Our target is the TRAM domain of MJ0274, an uncharacterized protein from Methanocaldococcus jannaschii: VVPKGTILRDVFVEVKEREDLYFGRQFGSYPLLVGILDKNLKIGEFVDVEVVDYGRRSITGKVVR

Our starting binder is a nanobody, numbered straight along its chain rather than by an antibody scheme: QLQLVESGGGLVQAGGSMRLSCAASGTFEIFAFGWHRQAPGKQRELVARIANENPKYDDSVKGRFTISRDNTKNTVYLQMNSLKVEDTAVYYCAAIARSLDGYSPIDTYWGQGTQVTVSS

The predicted pose of the binder on its target:
Amino acid sequence: VVPKGTILRDVFVEVKEREDLYFGRQFGSYPLLVGILDKNLKIGEFVDVEVVDYGRRSITGKVVR
Amino acid sequence: QLQLVESGGGLVQAGGSMRLSCAASGTFEIFAFGWHRQAPGKQRELVARIANENPKYDDSVKGRFTISRDNTKNTVYLQMNSLKVEDTAVYYCAAIARSLDGYSPIDTYWGQGTQVTVSS
């Protein structure tokens, strides 16, 4: 129920899933799985993510720079 | 399992200062600490977090609160200065961590909370 274009703040980058995809979570009471479309992130950093799509169990977005 | 124990809360007059502490115990790799707060009738909100050496603050506390960690004690602190009545809340320590036993994924762990009450 998060509209596309919404900026998810403080997403912790947990793992690299493949060349162009990481997964992470917001630091909060209700951690939502966030797919992050990027090739060059550091595991353990926080990024802000703009929502662009949805998966079955996740929201997907791109890093706001 | 990771245990987080907050201390330092209590009653303080507006304009005053208070320091919260949160000690983490257990064999965990801790990636980040955070302080959240929940005022009556409101949702819990992130107040400050620190990962590695980079703190970040909610705008409502920037300039007044300072988060820091002591890695030798696995302890995170929140120094709260220039306290306002609207800072009244239960403050929760949180950590993003992974058990060193190799069986647990990265997850978020929470303390029990400590009450901070700011009187005018």

Every structure and effect that follows comes from computation, with nothing measured.

The site offers three aromatic rings, Phe12 and Phe46 on strands and Phe27 on a loop, among charged residues such as Asp10, Glu14 and Arg25. The binder's Phe31 meets the first ring, Ala32 and Ala51 meet the second, and His36, Ala94 and Thr108 gather around the third, while Ile96 touches all three. Its Arg49 and Lys56 form salt bridges with target Asp10, and its Asp107 pairs with target Arg25.

We begin in CDR3 with I106W, which is predicted to weaken binding. Ile106 rests against target Glu14, and its backbone hydrogen-bonds to target Arg25. With tryptophan, the nanobody cannot be placed reliably, perhaps because the double ring is too bulky here.

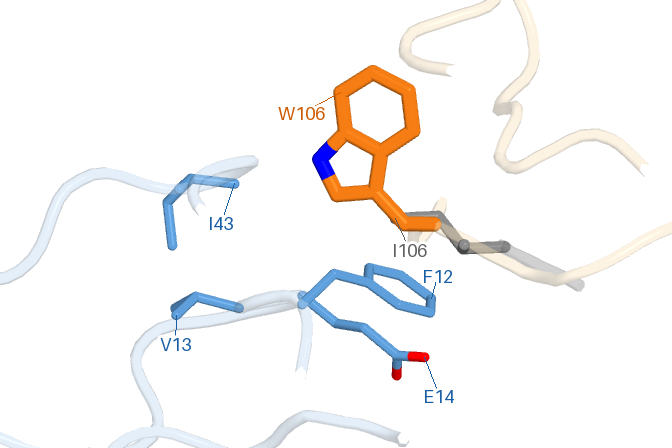
I106W, with the old side chain in gray, the new one in orange, and target Phe12, Val13, Glu14 and Ile43 in blue. Each close-up shows one of several predicted models, with close polar atoms joined by dashes; some don't hold up in repeat predictions, and the text doesn't count them.

Next comes A51V+T108I, in CDR2 and CDR3, and predicted affinity hardly moves. Valine keeps alanine's contact with target Phe46, while isoleucine stays on target Phe27 and also reaches Arg25. Elsewhere, the binder gains contacts with target Gly44 and Phe12, but its Arg49 leaves Phe46. We keep the starting design.

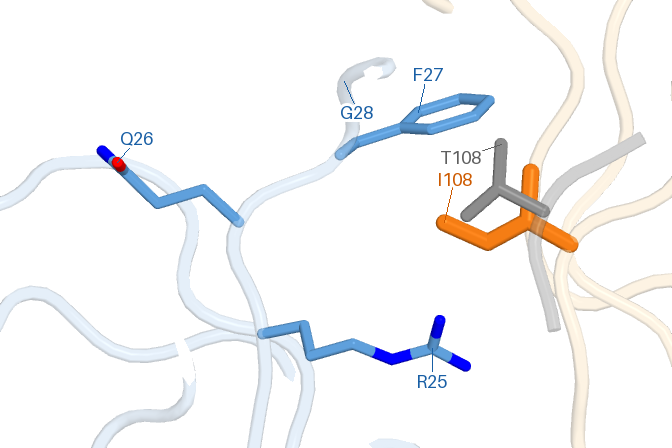
T108I beside target Arg25, Gln26, Phe27 and Gly28.

The mutant F31V+A51Y is a poorer predicted binder. It shrinks the CDR1 side chain on target Phe12 and enlarges the CDR2 side chain on target Phe46. No dependable arrangement of the complex emerges, and either substitution could be responsible.

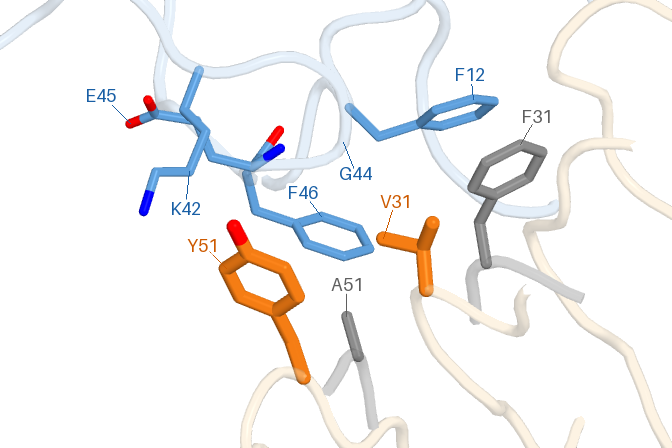
F31V+A51Y, with target residues including Phe12, Gly44 and Phe46.

A51R leaves predicted binding about where it was. Arginine lies against target Phe46, as alanine did, and binder Ile106 picks up target Phe12. There seems to be room at position 51 for a long, flexible side chain, but no reward for it.

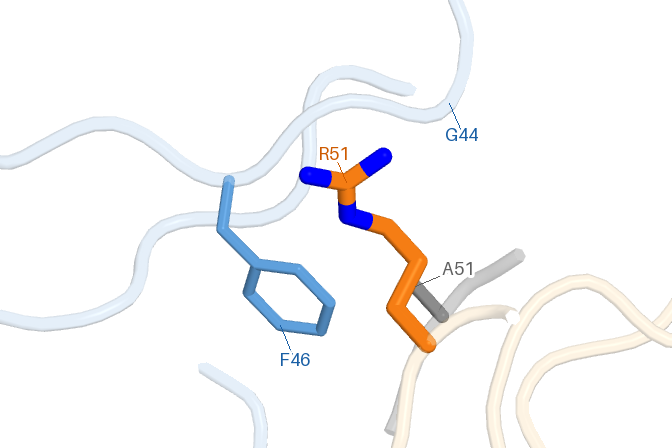
A51R next to target Gly44 and Phe46.

With F31I, predicted affinity falls. The ring that met target Phe12 gives way to a side chain that branches right beside the backbone, and the binder's placement becomes uncertain. Being hydrophobic is apparently not enough here.

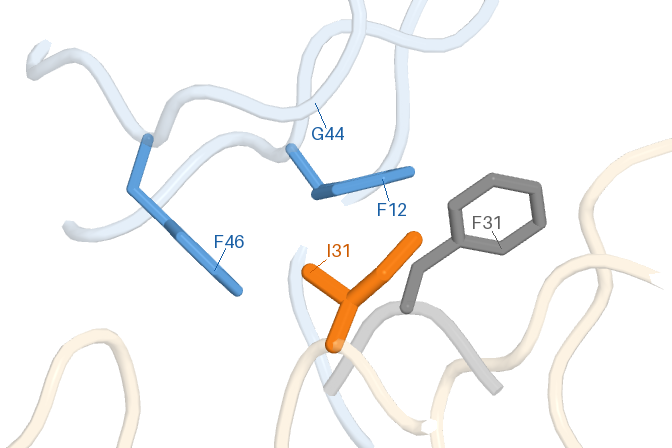
F31I with target Phe12, Gly44 and Phe46.

Now take F31L, which brings a large predicted gain and becomes the running best. Leucine touches target Phe12 just as phenylalanine did, so the contacts alone don't explain it. But notice that leucine and isoleucine have the same atoms, with leucine branching one carbon farther out. Their opposite outcomes suggest that shape matters at this position.

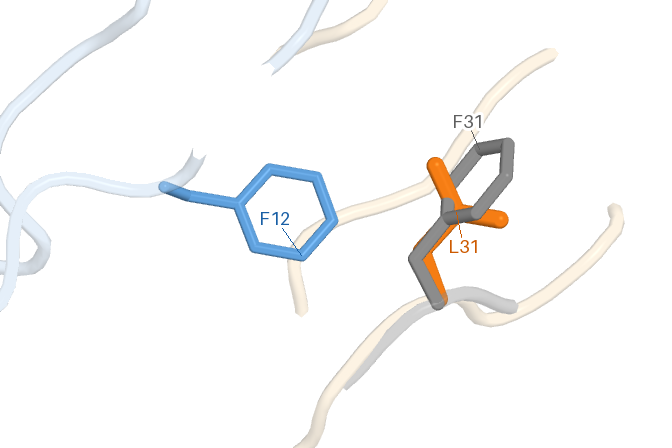
F31L against target Phe12.

From there, L31V+A51F is predicted to bind far worse. The contacts with target Phe12 and Phe46 can no longer be modelled with confidence. Valine branches early, like isoleucine, which makes it a suspect, but the new ring at position 51 may also be to blame.

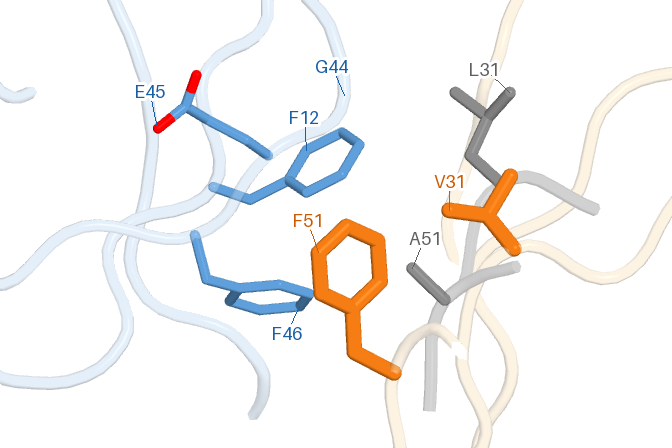
L31V+A51F with target Phe12, Gly44, Glu45 and Phe46.

What about L31D? It is predicted to weaken binding. Aspartate still reaches target Phe12, and the binder even adds contacts, from Lys56 to target Asp10 and from Trp110 to target Ser29. Aspartate resembles leucine in outline, which may preserve the fit, but a charge beside an aromatic ring probably costs more in lost hydration than it returns. Leu31 stays.

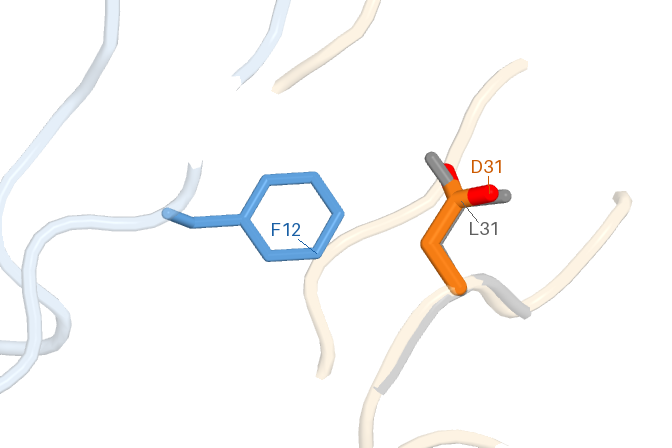
L31D beside target Phe12.

Over in CDR3, D101L makes no real difference to predicted affinity. Neither aspartate nor leucine keeps a steady contact with the target, so the added hydrophobic surface presumably has nothing to bury itself against. We don't carry it forward.

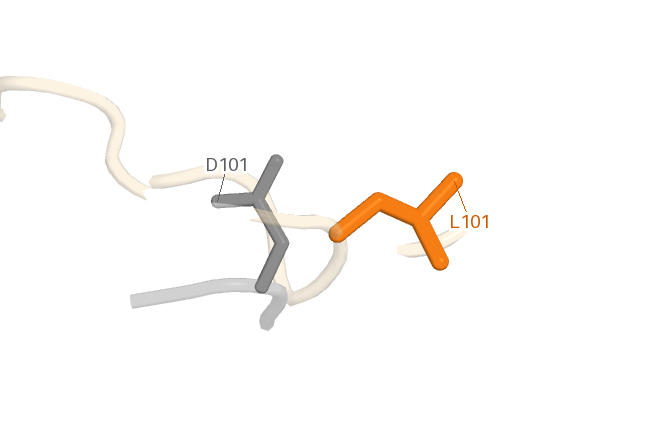
D101L, with no target residue near enough to be drawn.

In the same loop, D107N+T108Q is predicted to strengthen binding, and the pair joins Leu31 in the running best. Asn107 gives up the salt bridge to target Arg25. Gln108 keeps threonine's contact with target Phe27 and adds hydrogen bonds to the backbone of target Gln26 and Gly28. A longer polar side chain reaching that backbone is a plausible cause, though neither substitution is tested alone.

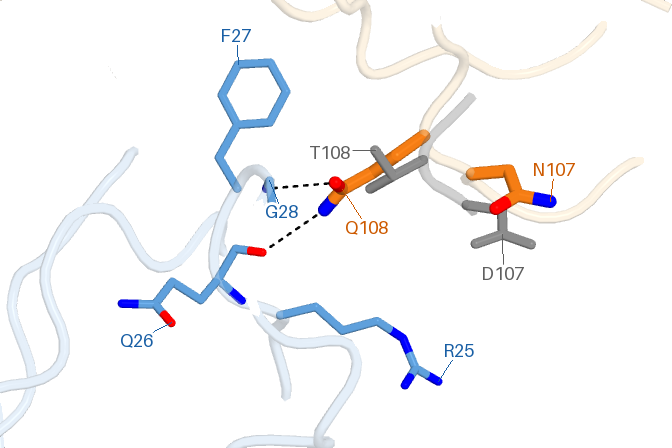
D107N+T108Q along target Arg25, Gln26, Phe27 and Gly28.

On this background we see A51V by itself, and predicted binding is essentially unchanged. Valine again sits on target Phe46, and the binder's framework Leu46 gains a contact with target Phe27, to no evident benefit. The running best keeps Ala51.

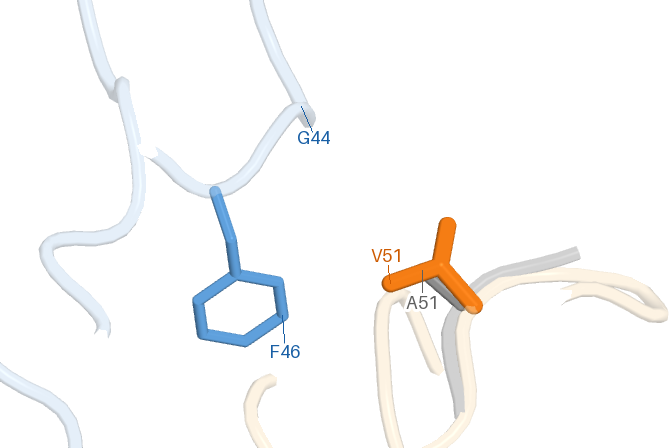
A51V near target Gly44 and Phe46.

G34V+A94V gives a large predicted loss. Gly34 in CDR1 only grazes target Phe27, and Ala94 in CDR3 lies against it. With valine at both, there is no trustworthy model of the complex. These small residues may be what leaves room for the target's ring.

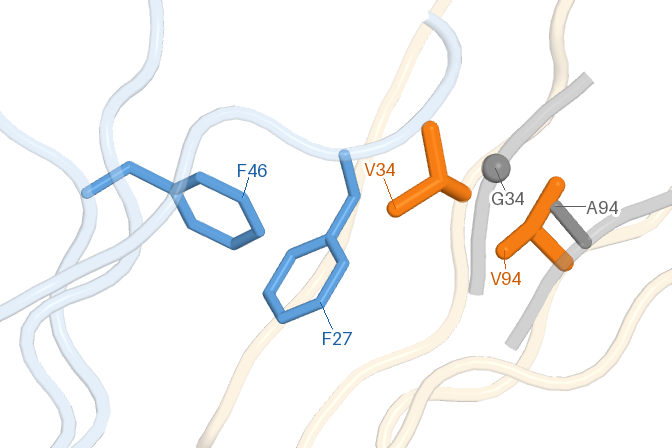
G34V+A94V with target Phe27 and Phe46.

The CDR3 mutant I96Y is predicted to bind worse. Tyrosine keeps target Phe12 and Phe27 and hydrogen-bonds to the target backbone at Arg25, Gln26 and Phe27, but it loses Phe46. Binder Arg49 also slips off Phe27, although Ala32, Lys56 and Trp110 of the binder gain contacts. It seems the new bonds cannot repay the loss of a compact side chain spanning all three rings.

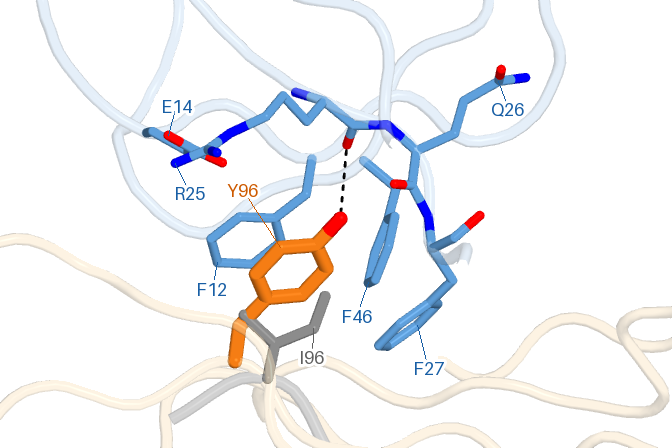
I96Y among target Phe12, Glu14, Arg25, Gln26, Phe27 and Phe46.

Turning to CDR2, with R49Y+K56L predicted affinity falls sharply. In the running best, both residues form salt bridges with target Asp10, Lys56 also pairs with target Asp48, and Arg49 leans on target Phe27 and Phe46. The mutant finds no convincing position, probably because it no longer answers those negative charges, though tyrosine's bulk could contribute.

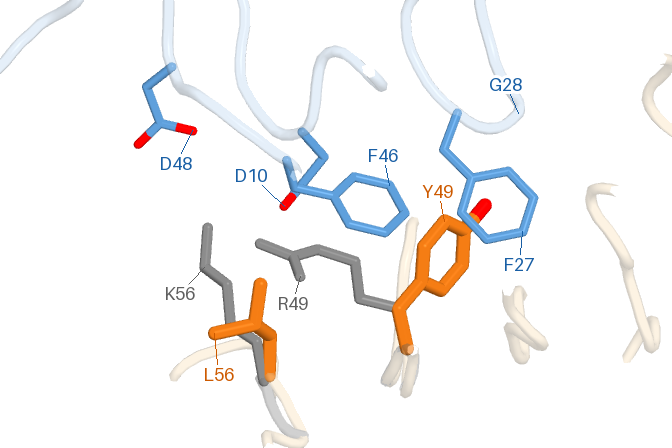
R49Y+K56L laid onto the earlier design's pose, with target Asp10, Phe27, Gly28, Phe46 and Asp48.

The single substitution R49Q makes a poorer predicted binder. Glutamine still touches target Asp10, Phe27 and Phe46, but the salt bridge to Asp10 becomes a hydrogen bond from a neutral amide. Since the partners stay the same, we can infer that the charge itself is useful.

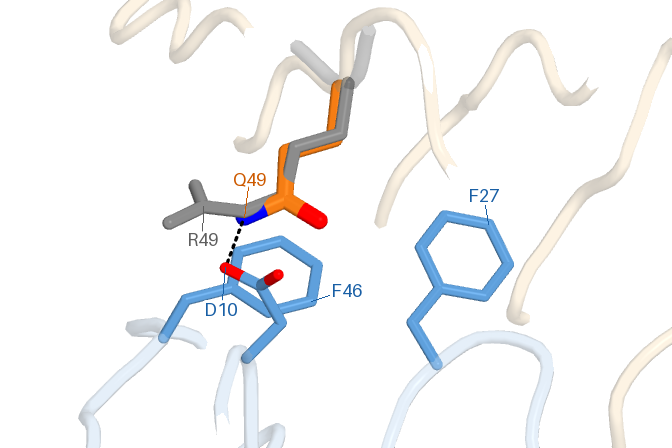
R49Q with target Asp10, Phe27 and Phe46.

G34M, in CDR1, is predicted to weaken binding greatly. Where glycine brushed target Phe27, methionine holds no steady contact, and the nanobody shifts. Its His36 and Arg49 lose target Phe27, and its Leu46 loses target Asp10. As with the valine pair, a side chain here may take up space that the ring needs.

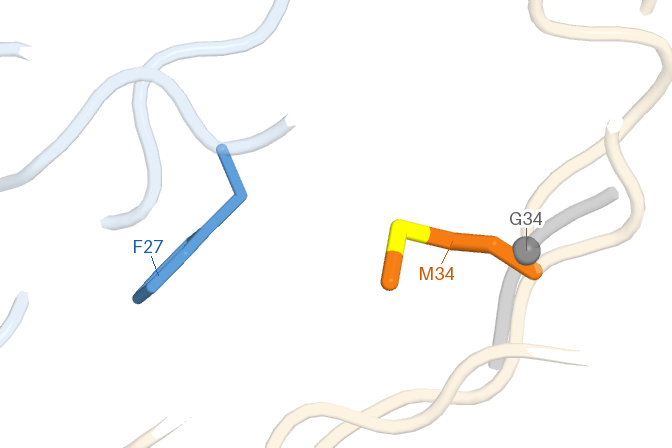
G34M and target Phe27.

The best design overall is therefore F31L+D107N+T108Q, a far better predicted binder than the start, with an interface modelled at moderate confidence: QLQLVESGGGLVQAGGSMRLSCAASGTFEILAFGWHRQAPGKQRELVARIANENPKYDDSVKGRFTISRDNTKNTVYLQMNSLKVEDTAVYYCAAIARSLDGYSPINQYWGQGTQVTVSS

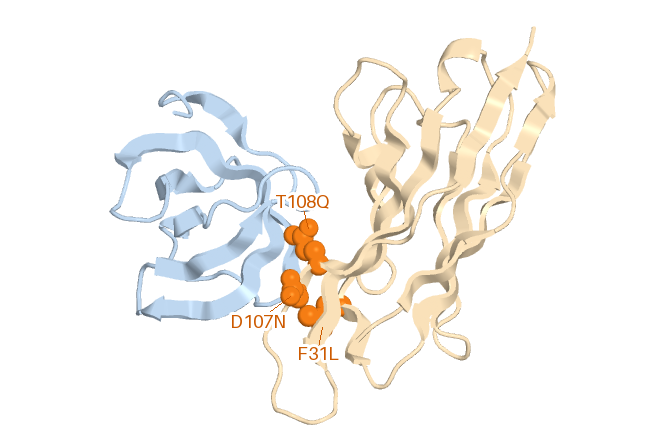
The whole final complex, with the target in pale blue, the binder in pale orange, and side chains that differ from the start as orange spheres.

So what does this target want? The predictions favor a closely fitted hydrophobic surface for its three rings: binder Leu31 on target Phe12, Ile96 spanning all three, and tiny Gly34, perhaps helped by Ala94, leaving room for target Phe27 beside binder His36. Around that core they favor positive charge, with Arg49 and probably Lys56 facing the target's aspartates. They also favor Asn107 together with Gln108, whose amide can reach the target backbone, even at the price of the salt bridge to target Arg25.

They argue against early branching or a negative charge at binder position 31, added bulk at 34, large aromatics at 96 and 106, and a neutral residue at 49. Valine or arginine at 51 and leucine at 101 are tolerated without predicted gain. On this site, shape and charge appear to count for more than simply adding contacts.